The target is a nuclear transport factor 2 family protein from Parashewanella: MKRIATLILGTVFSLAISASDFDAEKFAKDYYQALINTQAPNATDKDIEHYLSFLKDDVGNQHIPYQPDDTRAKGAIERFRKGMTYYLGSHTSYEAKLIETNVGDGFIILKFYNKASGIHPQTKQKNSYAENVMEVLELEEGKVARIRRYTY

The starting binder is a nanobody: EVQLVESGGGLVQPGGSLRLSCAASGRTPNFPFMGWYRQAPGKGRELVAGITSRGGSAGYADSVKGRFTISRDNAKNTLYLQMNSLRPEDTAVYYCAFRAYEITSANPWYMDYWGQGTLVTVSS

This is the structural model for those sequences.
């Protein structure tokens, strides 16, 4: 009886520990911090790789109207890396403020303000923006499977 | 490096037609979104027409809907804008712009690559 109970308890204990160890609120804040760190004027390729570590290899990424397709596909991480590297250091100033996080079953909502000035990497034209952002993050296996971004 | 070169601009009378072309050269990635923007003197730059690679969906500004047609040739990485029934208010520098990368921040740079522009003048 004790040997059977110990084996069953060990199995249940492993599954319960795995299920109870994911802290969605901590993940949301860590994700947010990793994201905004890539936007700083002094950001580096290490900041990019850290942010990418939050994403599924095939992550979908939607931003209406400029990127309406949320399809998950192989190569997503490399497409993110190329884009983030292309814009790395393009901000001359960057400011962000976390407004709100909401966590639910399999998703996170982030609302934050950001304001930036920068220089386009190709055209060298100056620009600035100030926007409220909402991101809906769909999660799988403790990572972001889809990003849906809105500005308001 | 990707370079975009517009051609086909010029002087045309009201009611006339022009066809703009934009060719991408260099080591070109896939371009999920391509667009034509225009900037009239003293005005901001506006999106005139855009087209996606997936499904071939096209969208138009209300001011040009029914008169302009955007199309793309993926084999040649070339974008076109057929401009019919031209009006004096269509006078502007027209820019092509291509997006290649995943968007990761709020955009003041909506597009990754821009051409240098081609002037369209519509006057009698």
């Amino acid at each position: 009886m004790k040997r059977i109970a110990t084996l069953i308890l060990g199995t249940v204990f492993s599954l319960a520990i795995s299920a109870s160890d994911f802290d969605a609120e901590k993940f949301a804040k860590d994700y947010y911090q990793a994201l905004i760190n890539t936007q700083a004027p002094n950001a580096t390729d290490k900041d990019i790789e850290h942010y990418l570590s939050f994403l599924k290899d095939d992550v979908g990424n939607q931003h209406i109207p400029y990127q309406p397709d949320d399809t998950r596909a192989k190569g997503a991480i490399e497409r993110f890396r190329k884009g983030m590297t292309y814009y790395l250091g393009s901000h001359t100033s960057y400011e962000a403020k976390l407004i709100e996080t909401n966590v639910g079953d399999g998703f996170i909502i982030l609302k934050f303000y950001n304001k930036a000035s920068g220089i386009h990497p190709q055209t060298k034209q100056k620009n600035s923006y100030a926007e409220n952002v909402m991101e809906v993050l769909e999660l799988e296996e403790g990572k972001v499977a889809r990003i849906r971004r809105y500005t308001y | 490096e990707v370079q975009l070169v517009e051609s086909g601009g010029g002087l045309v009378q009201p009611g006339g037609s022009l066809r703009l072309s934009c060719a991408a050269s260099g080591r070109t990635p896939n371009f999920p979104f391509m667009g034509w923007y225009r900037q009239a003197p003293g005005k901001g730059r506006e999106l005139v027409a855009g087209i996606t690679s997936r499904g071939g969906s096209a969208g138009y500004a209300d001011s040009v809907k029914g008169r302009f047609t955007i199309s793309r040739d993926n084999a040649k990485n070339t974008l076109y804008l057929q401009m019919n029934s031209l009006r004096p208010e269509d006078t502007a520098v027209y820019y092509c712009a291509f997006r290649a990368y995943e968007i990761t921040s709020a955009n003041p740079w909506y597009m990754d690559y821009w051409g240098q522009g081609t002037l369209v003048t519509v006057s009698s």

The site spans target helices (Q39, R79 to Y87), strands (H63, G118 to H120, Y129, R149) and loops (P65 to D69, H91, Q122). Numbering is sequential along each chain, without an antibody scheme. Every structure and binding effect here is predicted by computation, not measured.

Each step mutates the incumbent, the best binder so far, and its mutations are kept only if it improves on that design. Mutated residues are the binder's, and the residues they touch are the target's.

Q: In CDR3, D112 hydrogen-bonds to Y86 and Y87, while Y113 rests against Y86 and Q122. Would D112N with Y113E strengthen the binder's grip?

A: No, the predicted grip is far weaker. The binder repositions, N112 keeps only a backbone bond, now to Q122, and E113 grazes Q122. Losing hold of the target tyrosines probably hurts.

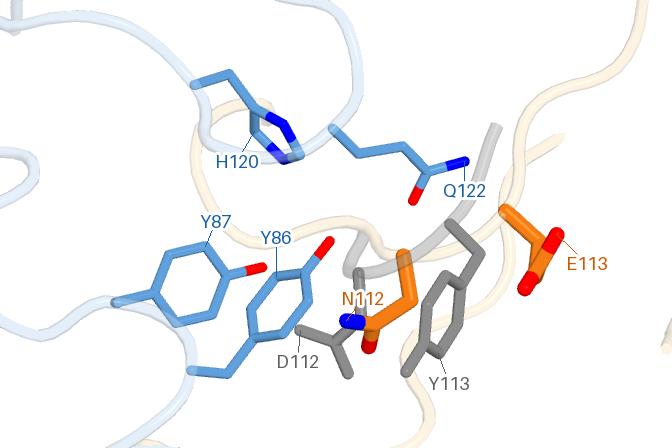
D112N and Y113E near target Y86, Y87, H120 and Q122, with old side chains gray, new ones orange and target residues blue. In every panel, a dashed line is a polar contact in that particular model; the text goes by what most predictions agree on, which may be fewer bonds.

Q: In CDR3, T104 touches F80 and M84, A106 touches E131, N107 has no steady partner, and W109 lies among Y87, S90, H91 and G118 to H120. Where does the T104L, A106L, N107H, W109F variant land relative to the incumbent?

A: Above it in predicted binding, so all four mutations carry forward. In a new pose, L104 meets F80, I147 and R149, L106 meets H63 and Y66, H107 meets Y129, and F109 extends to N127 and Y129. The leucines plausibly bury more nonpolar surface, though no mutation is isolated.

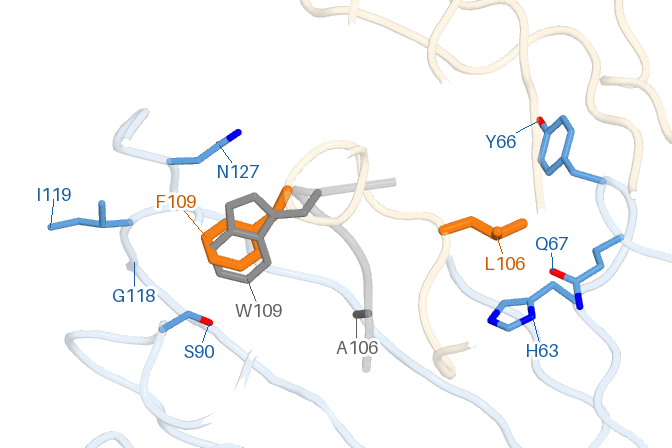
W109F and A106L near target H63, Y66, G118, I119 and N127.

Q: S105 skims E131 and R149, L106 and F109 sit as just described, and Y110 hydrogen-bonds to Q39, H91 and Y129. Does the S105R, L106A, F109L, Y110L variant retain less affinity?

A: Yes, it is predicted to retain less. The binder moves and R105 bonds to H91, but A106 leaves H63 and Y66, L109 disengages, and L110 keeps only Y129. Leucine likely cannot replace Y110's ring and hydroxyl.

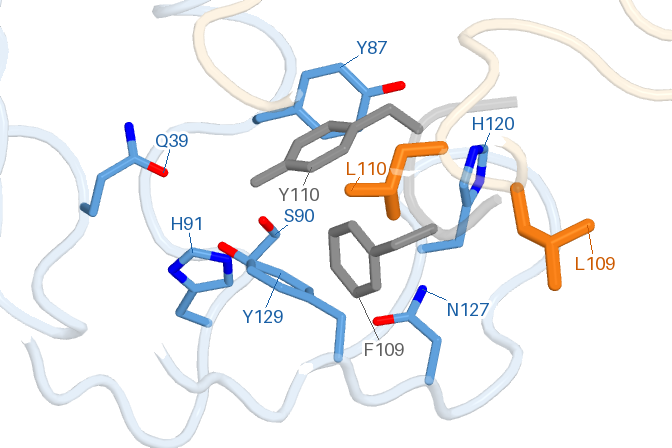
Y110L and F109L near target Q39, Y87, H91, H120 and Y129.

Q: CDR2's T52 touches Q67. In CDR3, Y101 covers K82, G83 and Y86, L106 touches H63 and Y66, and H107 touches Y129. Do T52S, Y101P, L106V and H107P strengthen or weaken the complex?

A: They weaken the modelled complex. The binder resettles with all four positions making faint contact at most. The prolines may force CDR3 out of its fitting shape.

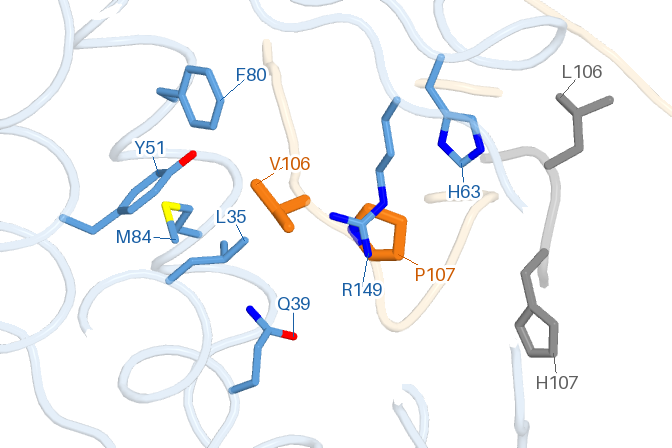
H107P and L106V near target Q39, H63 and R149, with the old binder overlaid on the new pose.

Q: CDR1's F33 leans on Y66 and Q67, and Y101 on K82, G83 and Y86. Would F33Y with Y101E tighten the grip?

A: No, the predicted grip loosens. Y33 loses Y66, as does a backbone bond from binder L47. E101 keeps its neighbours without forming a salt bridge to K82, and may cover this helix less well than a ring.

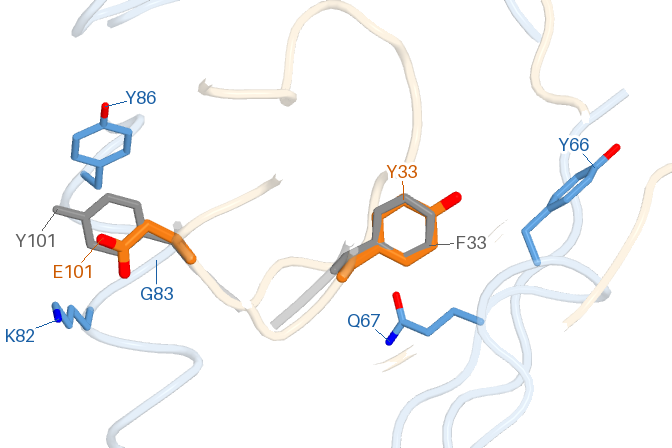
Y101E and F33Y near target Y66, Q67, K82, G83 and Y86.

Q: CDR2's G55 brushes D69, and CDR3's A100 has no lasting contact. Where does G55S with A100D land?

A: Above the incumbent in predicted binding, and both mutations are kept. S55 hydrogen-bonds to D69, a natural pairing of hydroxyl and carboxylate. D100 finds no steady partner, so serine is the likelier contributor, though it is not tested alone.

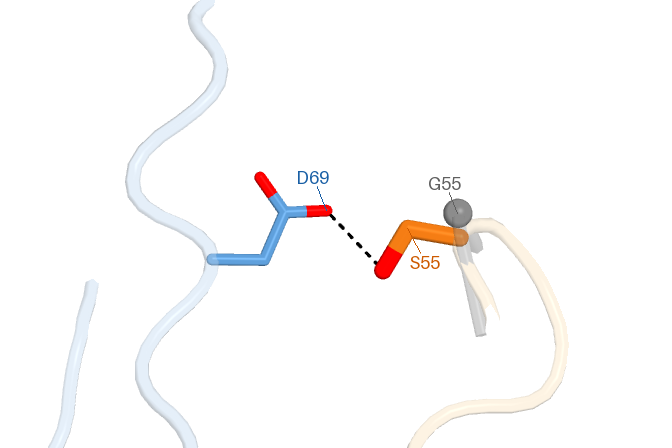
G55S beside target D69.

Q: CDR2's G59 skims P65, Y66 and P68. Y101 covers K82, G83 and Y86, I103 touches G83 and Y87, and Y113 touches Q122. Does the G59R, Y101L, I103R, Y113F variant retain less affinity?

A: Yes, less is predicted. R103 keeps its neighbours, L101 loses K82, and F113 moves to Y86. R59 meets P65, and its bulk may explain why the binder shifts, losing contacts from L47 to target Y66 and T52 to target Q67.

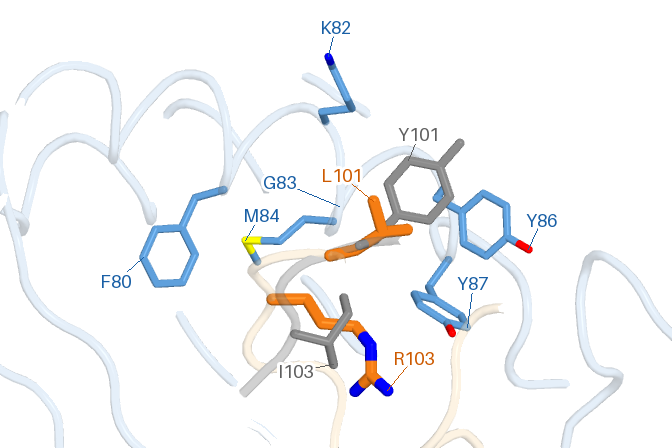
I103R and Y101L near target K82, G83, Y86 and Y87.

Q: Y101 and I103 lie along the target helix from K82 to Y87. Do Y101F and I103V strengthen or weaken the complex?

A: Neither, by prediction, and the incumbent stays. Both keep their partners, suggesting that the tyrosine's hydroxyl and isoleucine's extra carbon matter little.

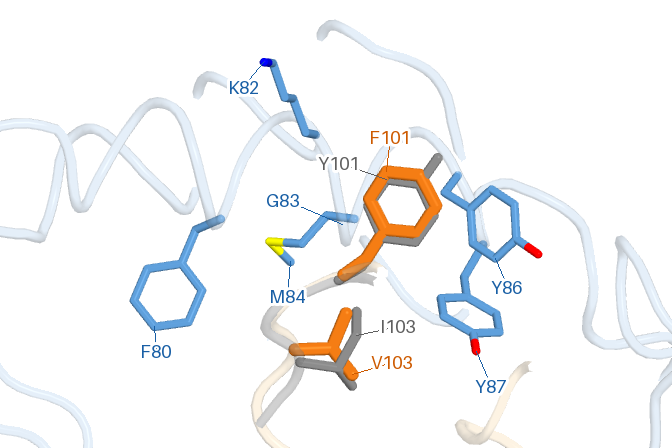
I103V and Y101F near target K82, G83, Y86 and Y87.

Q: F33 touches Y66 and Q67, CDR2's S57 touches P68, I103 touches G83 and Y87, and Y113 touches Q122. Would F33L, S57G, I103L and Y113F strengthen the grip?

A: No, predicted binding weakens. L103 adds M84 and F113 keeps Q122, but L33 and G57 only graze their partners, and binder D112 loses target Y86. Thinner coverage of the target's Y66 loop may be responsible.

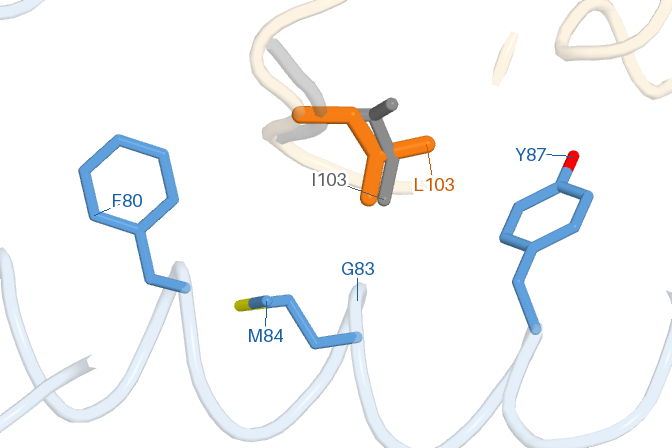
I103L near target F80, G83, M84 and Y87.

Q: F33, S57 and G59 face the P65 to P68 loop, while Y110 bonds to Q39, H91 and Y129. Where does the F33L, S57P, G59S, Y110L variant land?

A: Far below the incumbent in predicted binding. The binder reorients. L33 holds Y66, but P57, S59 and L110 lack stable contacts. Losing Y110's hydrogen bonds is again a likely cost.

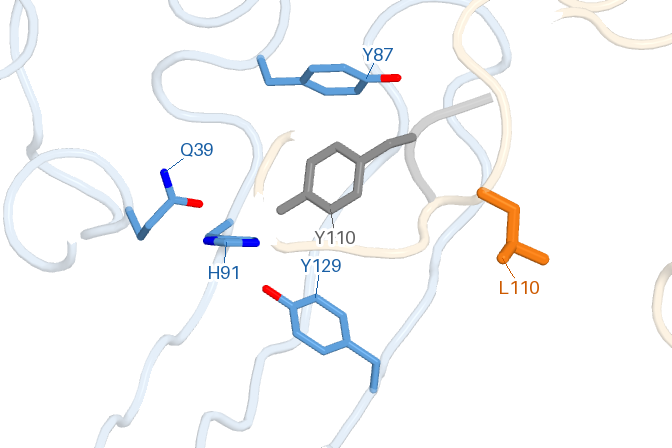
Y110L near target Q39, Y87, H91 and Y129.

Q: Y101 covers K82, G83 and Y86, E102 forms a salt bridge with R79, L104 touches F80, I147 and R149, and D112 bonds to Y86, Y87 and H120. Does the Y101W, E102Q, L104Y, D112G variant retain less affinity?

A: Yes, far less is predicted. W101 trades K82 for Y87, and Y104 turns toward L35, T38, Q39 and M84. Neutral Q102 loses the salt bridge, and G112 keeps only a backbone bond to Y86. Removing both carboxylates probably outweighs the new contacts.

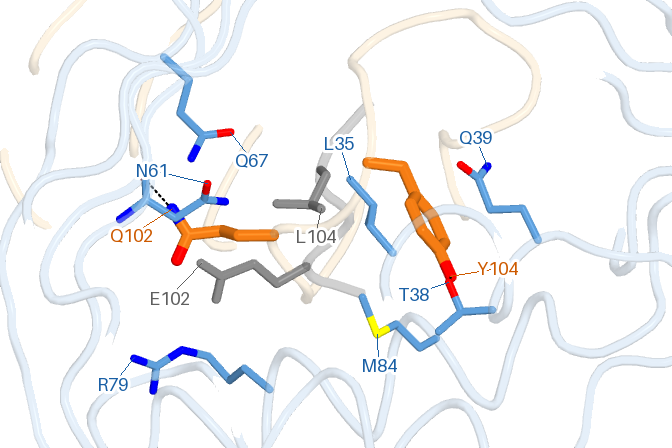
L104Y and E102Q near target L35, T38, Q39, N61, R79 and M84.

Q: CDR1's P29 has no steady partner, and Y101 covers K82, G83 and Y86. Do P29F and Y101F strengthen or weaken the complex?

A: Neither, in the model, so they are not kept. F29 remains unengaged and F101 preserves the contacts, again suggesting that the ring matters more than its hydroxyl.

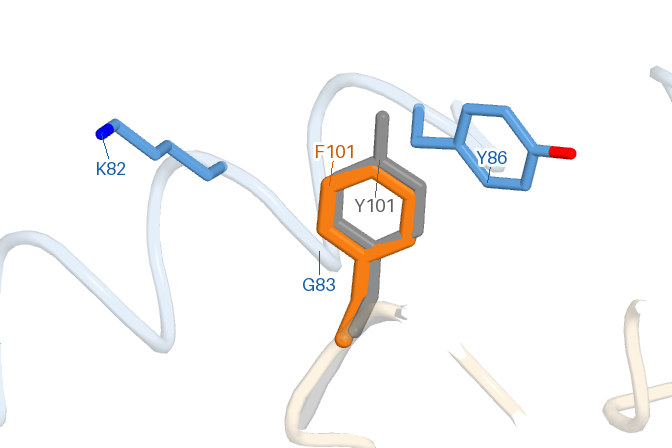
Y101F near target K82, G83 and Y86.

Q: L106 rests against H63 and Y66, and Y113 against Q122. Would L106N with Y113F strengthen the grip?

A: No, the predicted grip weakens. F113 keeps Q122, and N106 adds hydrogen bonds to H63 and the I64 backbone, but binder L47, T52 and S55 lose interactions with the target's Y66 loop. The new bonds may not repay the cost of burying a polar amide.

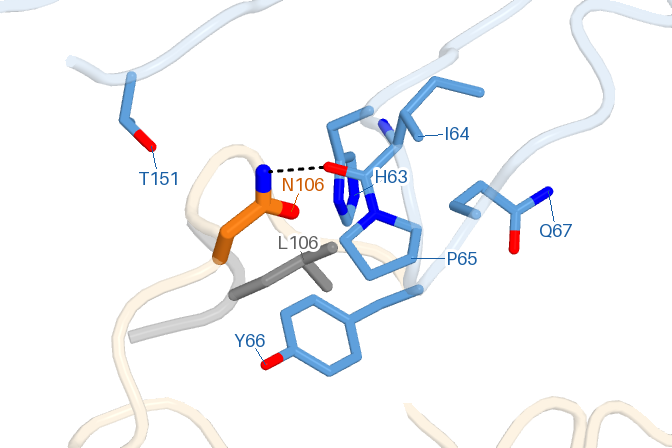
L106N near target H63, I64 and Y66.

Q: F33 touches Y66 and Q67, CDR2's R54 brushes D69, L104 touches F80, I147 and R149, and S105 skims E131 and R149. Where does the F33L, R54G, L104H, S105T variant land?

A: Far below the incumbent in predicted binding. L33 loses Y66, G54 disengages, T105 stays marginal, and H104 keeps just a backbone bond to R149. Histidine probably suits the nonpolar F80 and I147 less well than leucine.

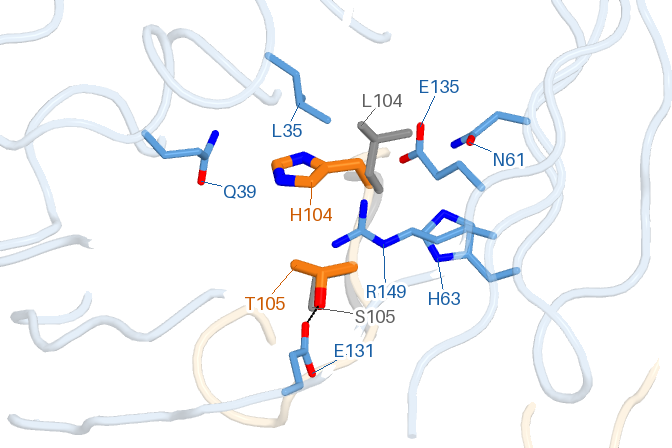
L104H and S105T near target L35, Q39, H63, E131 and R149.

Q: F33 and L106 both touch Y66, with Q67 and H63 as their other respective partners. Does the F33R, L106Y variant retain less affinity?

A: Yes, it is predicted to retain far less. The binder shifts, R33 keeps only Y66, and Y106 moves to R149. Tyrosine may be too large for leucine's place, though the new charge at 33 could also contribute.

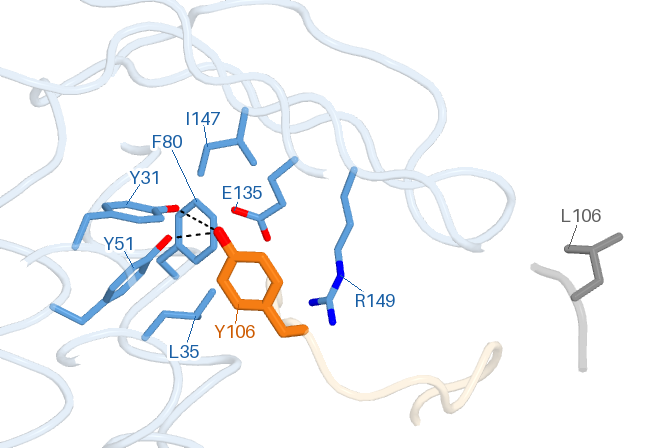
L106Y near target L35, F80, I147 and R149, with the old binder overlaid on the new pose.

Q: Y101 covers K82, G83 and Y86, while F109 nestles among Y87, H91, G118 to H120, N127 and Y129. Do Y101V and F109W strengthen or weaken the complex?

A: They weaken the modelled complex. W109 keeps every partner and adds a backbone bond to H120, V101 trades K82 for Y87, and binder D112 loses its backbone bond to target Q122. The contacts offer no clear explanation, though losing the ring at 101 may matter.

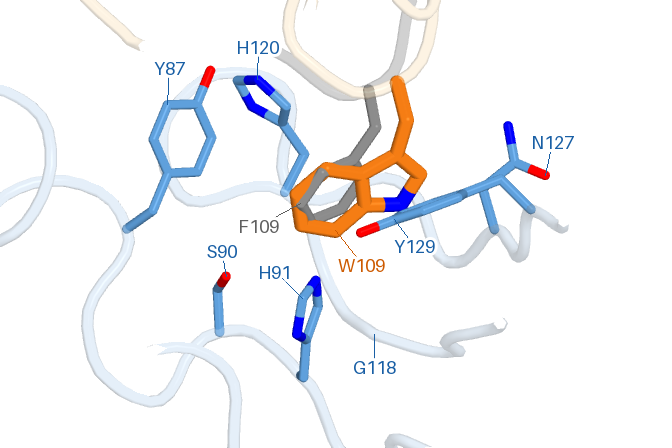
F109W near target Y87, H91, H120, N127 and Y129.

Q: S55 bonds to D69, I103 touches G83 and Y87, L106 touches H63 and Y66, and F109 fills its pocket. Would S55N, I103V, L106A and F109L strengthen the grip?

A: No, predicted binding weakens. N55 keeps the bond and V103 keeps Y87, but A106 leaves Y66, and L109 loses Y87, H91 and Y129. The smaller side chains at 106 and 109 probably underfill their sites.

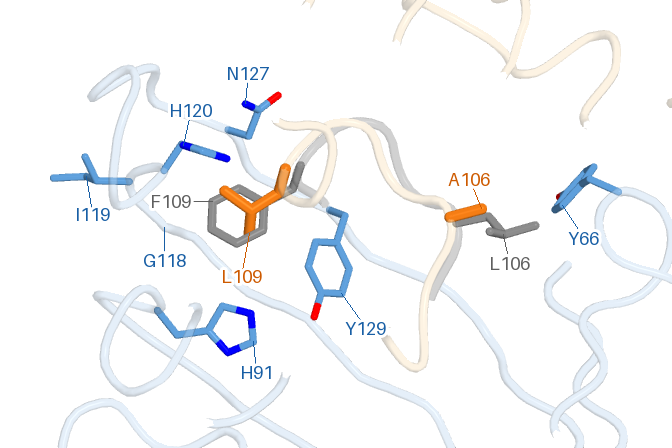
F109L and L106A near target Y66, H91, H120, N127 and Y129.

Q: In CDR3, R99 brushes Q67, S105 skims E131 and R149, F109 fills its pocket, and D112 bonds to Y86, Y87 and H120. Where does the R99N, S105G, F109N, D112G variant land?

A: Far below the incumbent in predicted binding. N99, G105 and G112 make little or no contact. N109 bonds to Y87 and N127 but leaves most of the pocket. Losing the ring and carboxylate together is the likely cause.

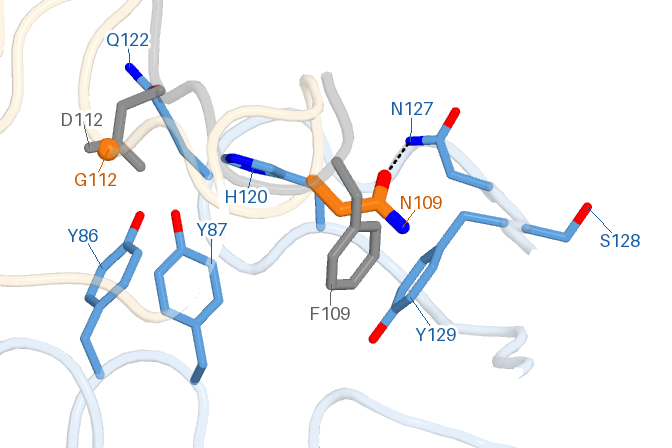
F109N and D112G near target Y86, Y87, H120, N127 and Y129.

The best design carries G55S, A100D, T104L, A106L, N107H and W109F, and is predicted to bind far better than the start, with a confidently modelled interface: EVQLVESGGGLVQPGGSLRLSCAASGRTPNFPFMGWYRQAPGKGRELVAGITSRSGSAGYADSVKGRFTISRDNAKNTLYLQMNSLRPEDTAVYYCAFRDYEILSLHPFYMDYWGQGTLVTVSS

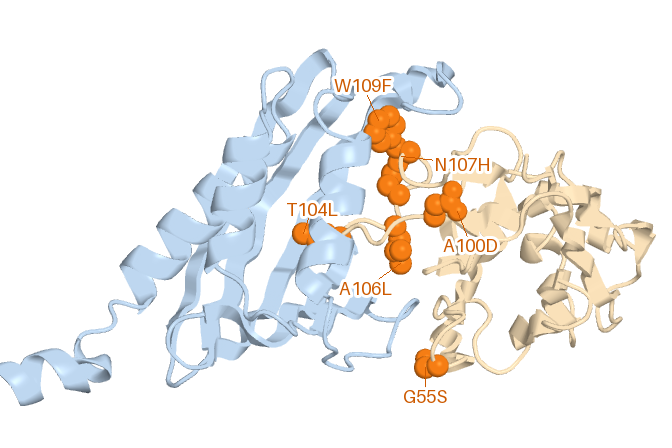
The final complex, with the target pale blue, the binder pale orange and side chains that differ from the start as orange spheres.

Because mutations come in groups, advice on single positions is inferred. The predictions favor a CDR3 with phenylalanine at 109 in the pocket between target H91, H120 and Y129, and tyrosine at 110 bonding to target Q39, H91 and Y129. They favor aspartate at 112 against target Y86, Y87 and H120, and glutamate at 102 opposite target R79. Leucines suit 104, by target F80 and I147, and 106, by target H63 and Y66. Along the target's K82 to Y87 helix, tyrosine or phenylalanine serves at 101 and isoleucine or valine at 103. Binder F33 covers target Y66 and Q67, while S55 offers target D69 a hydrogen bond.

The predictions disfavor removing those rings or carboxylates, putting prolines at 101 and 107, replacing the leucines with smaller, polar or bulkier residues, and gaining new contacts at the expense of the hold on the target's Y66 loop.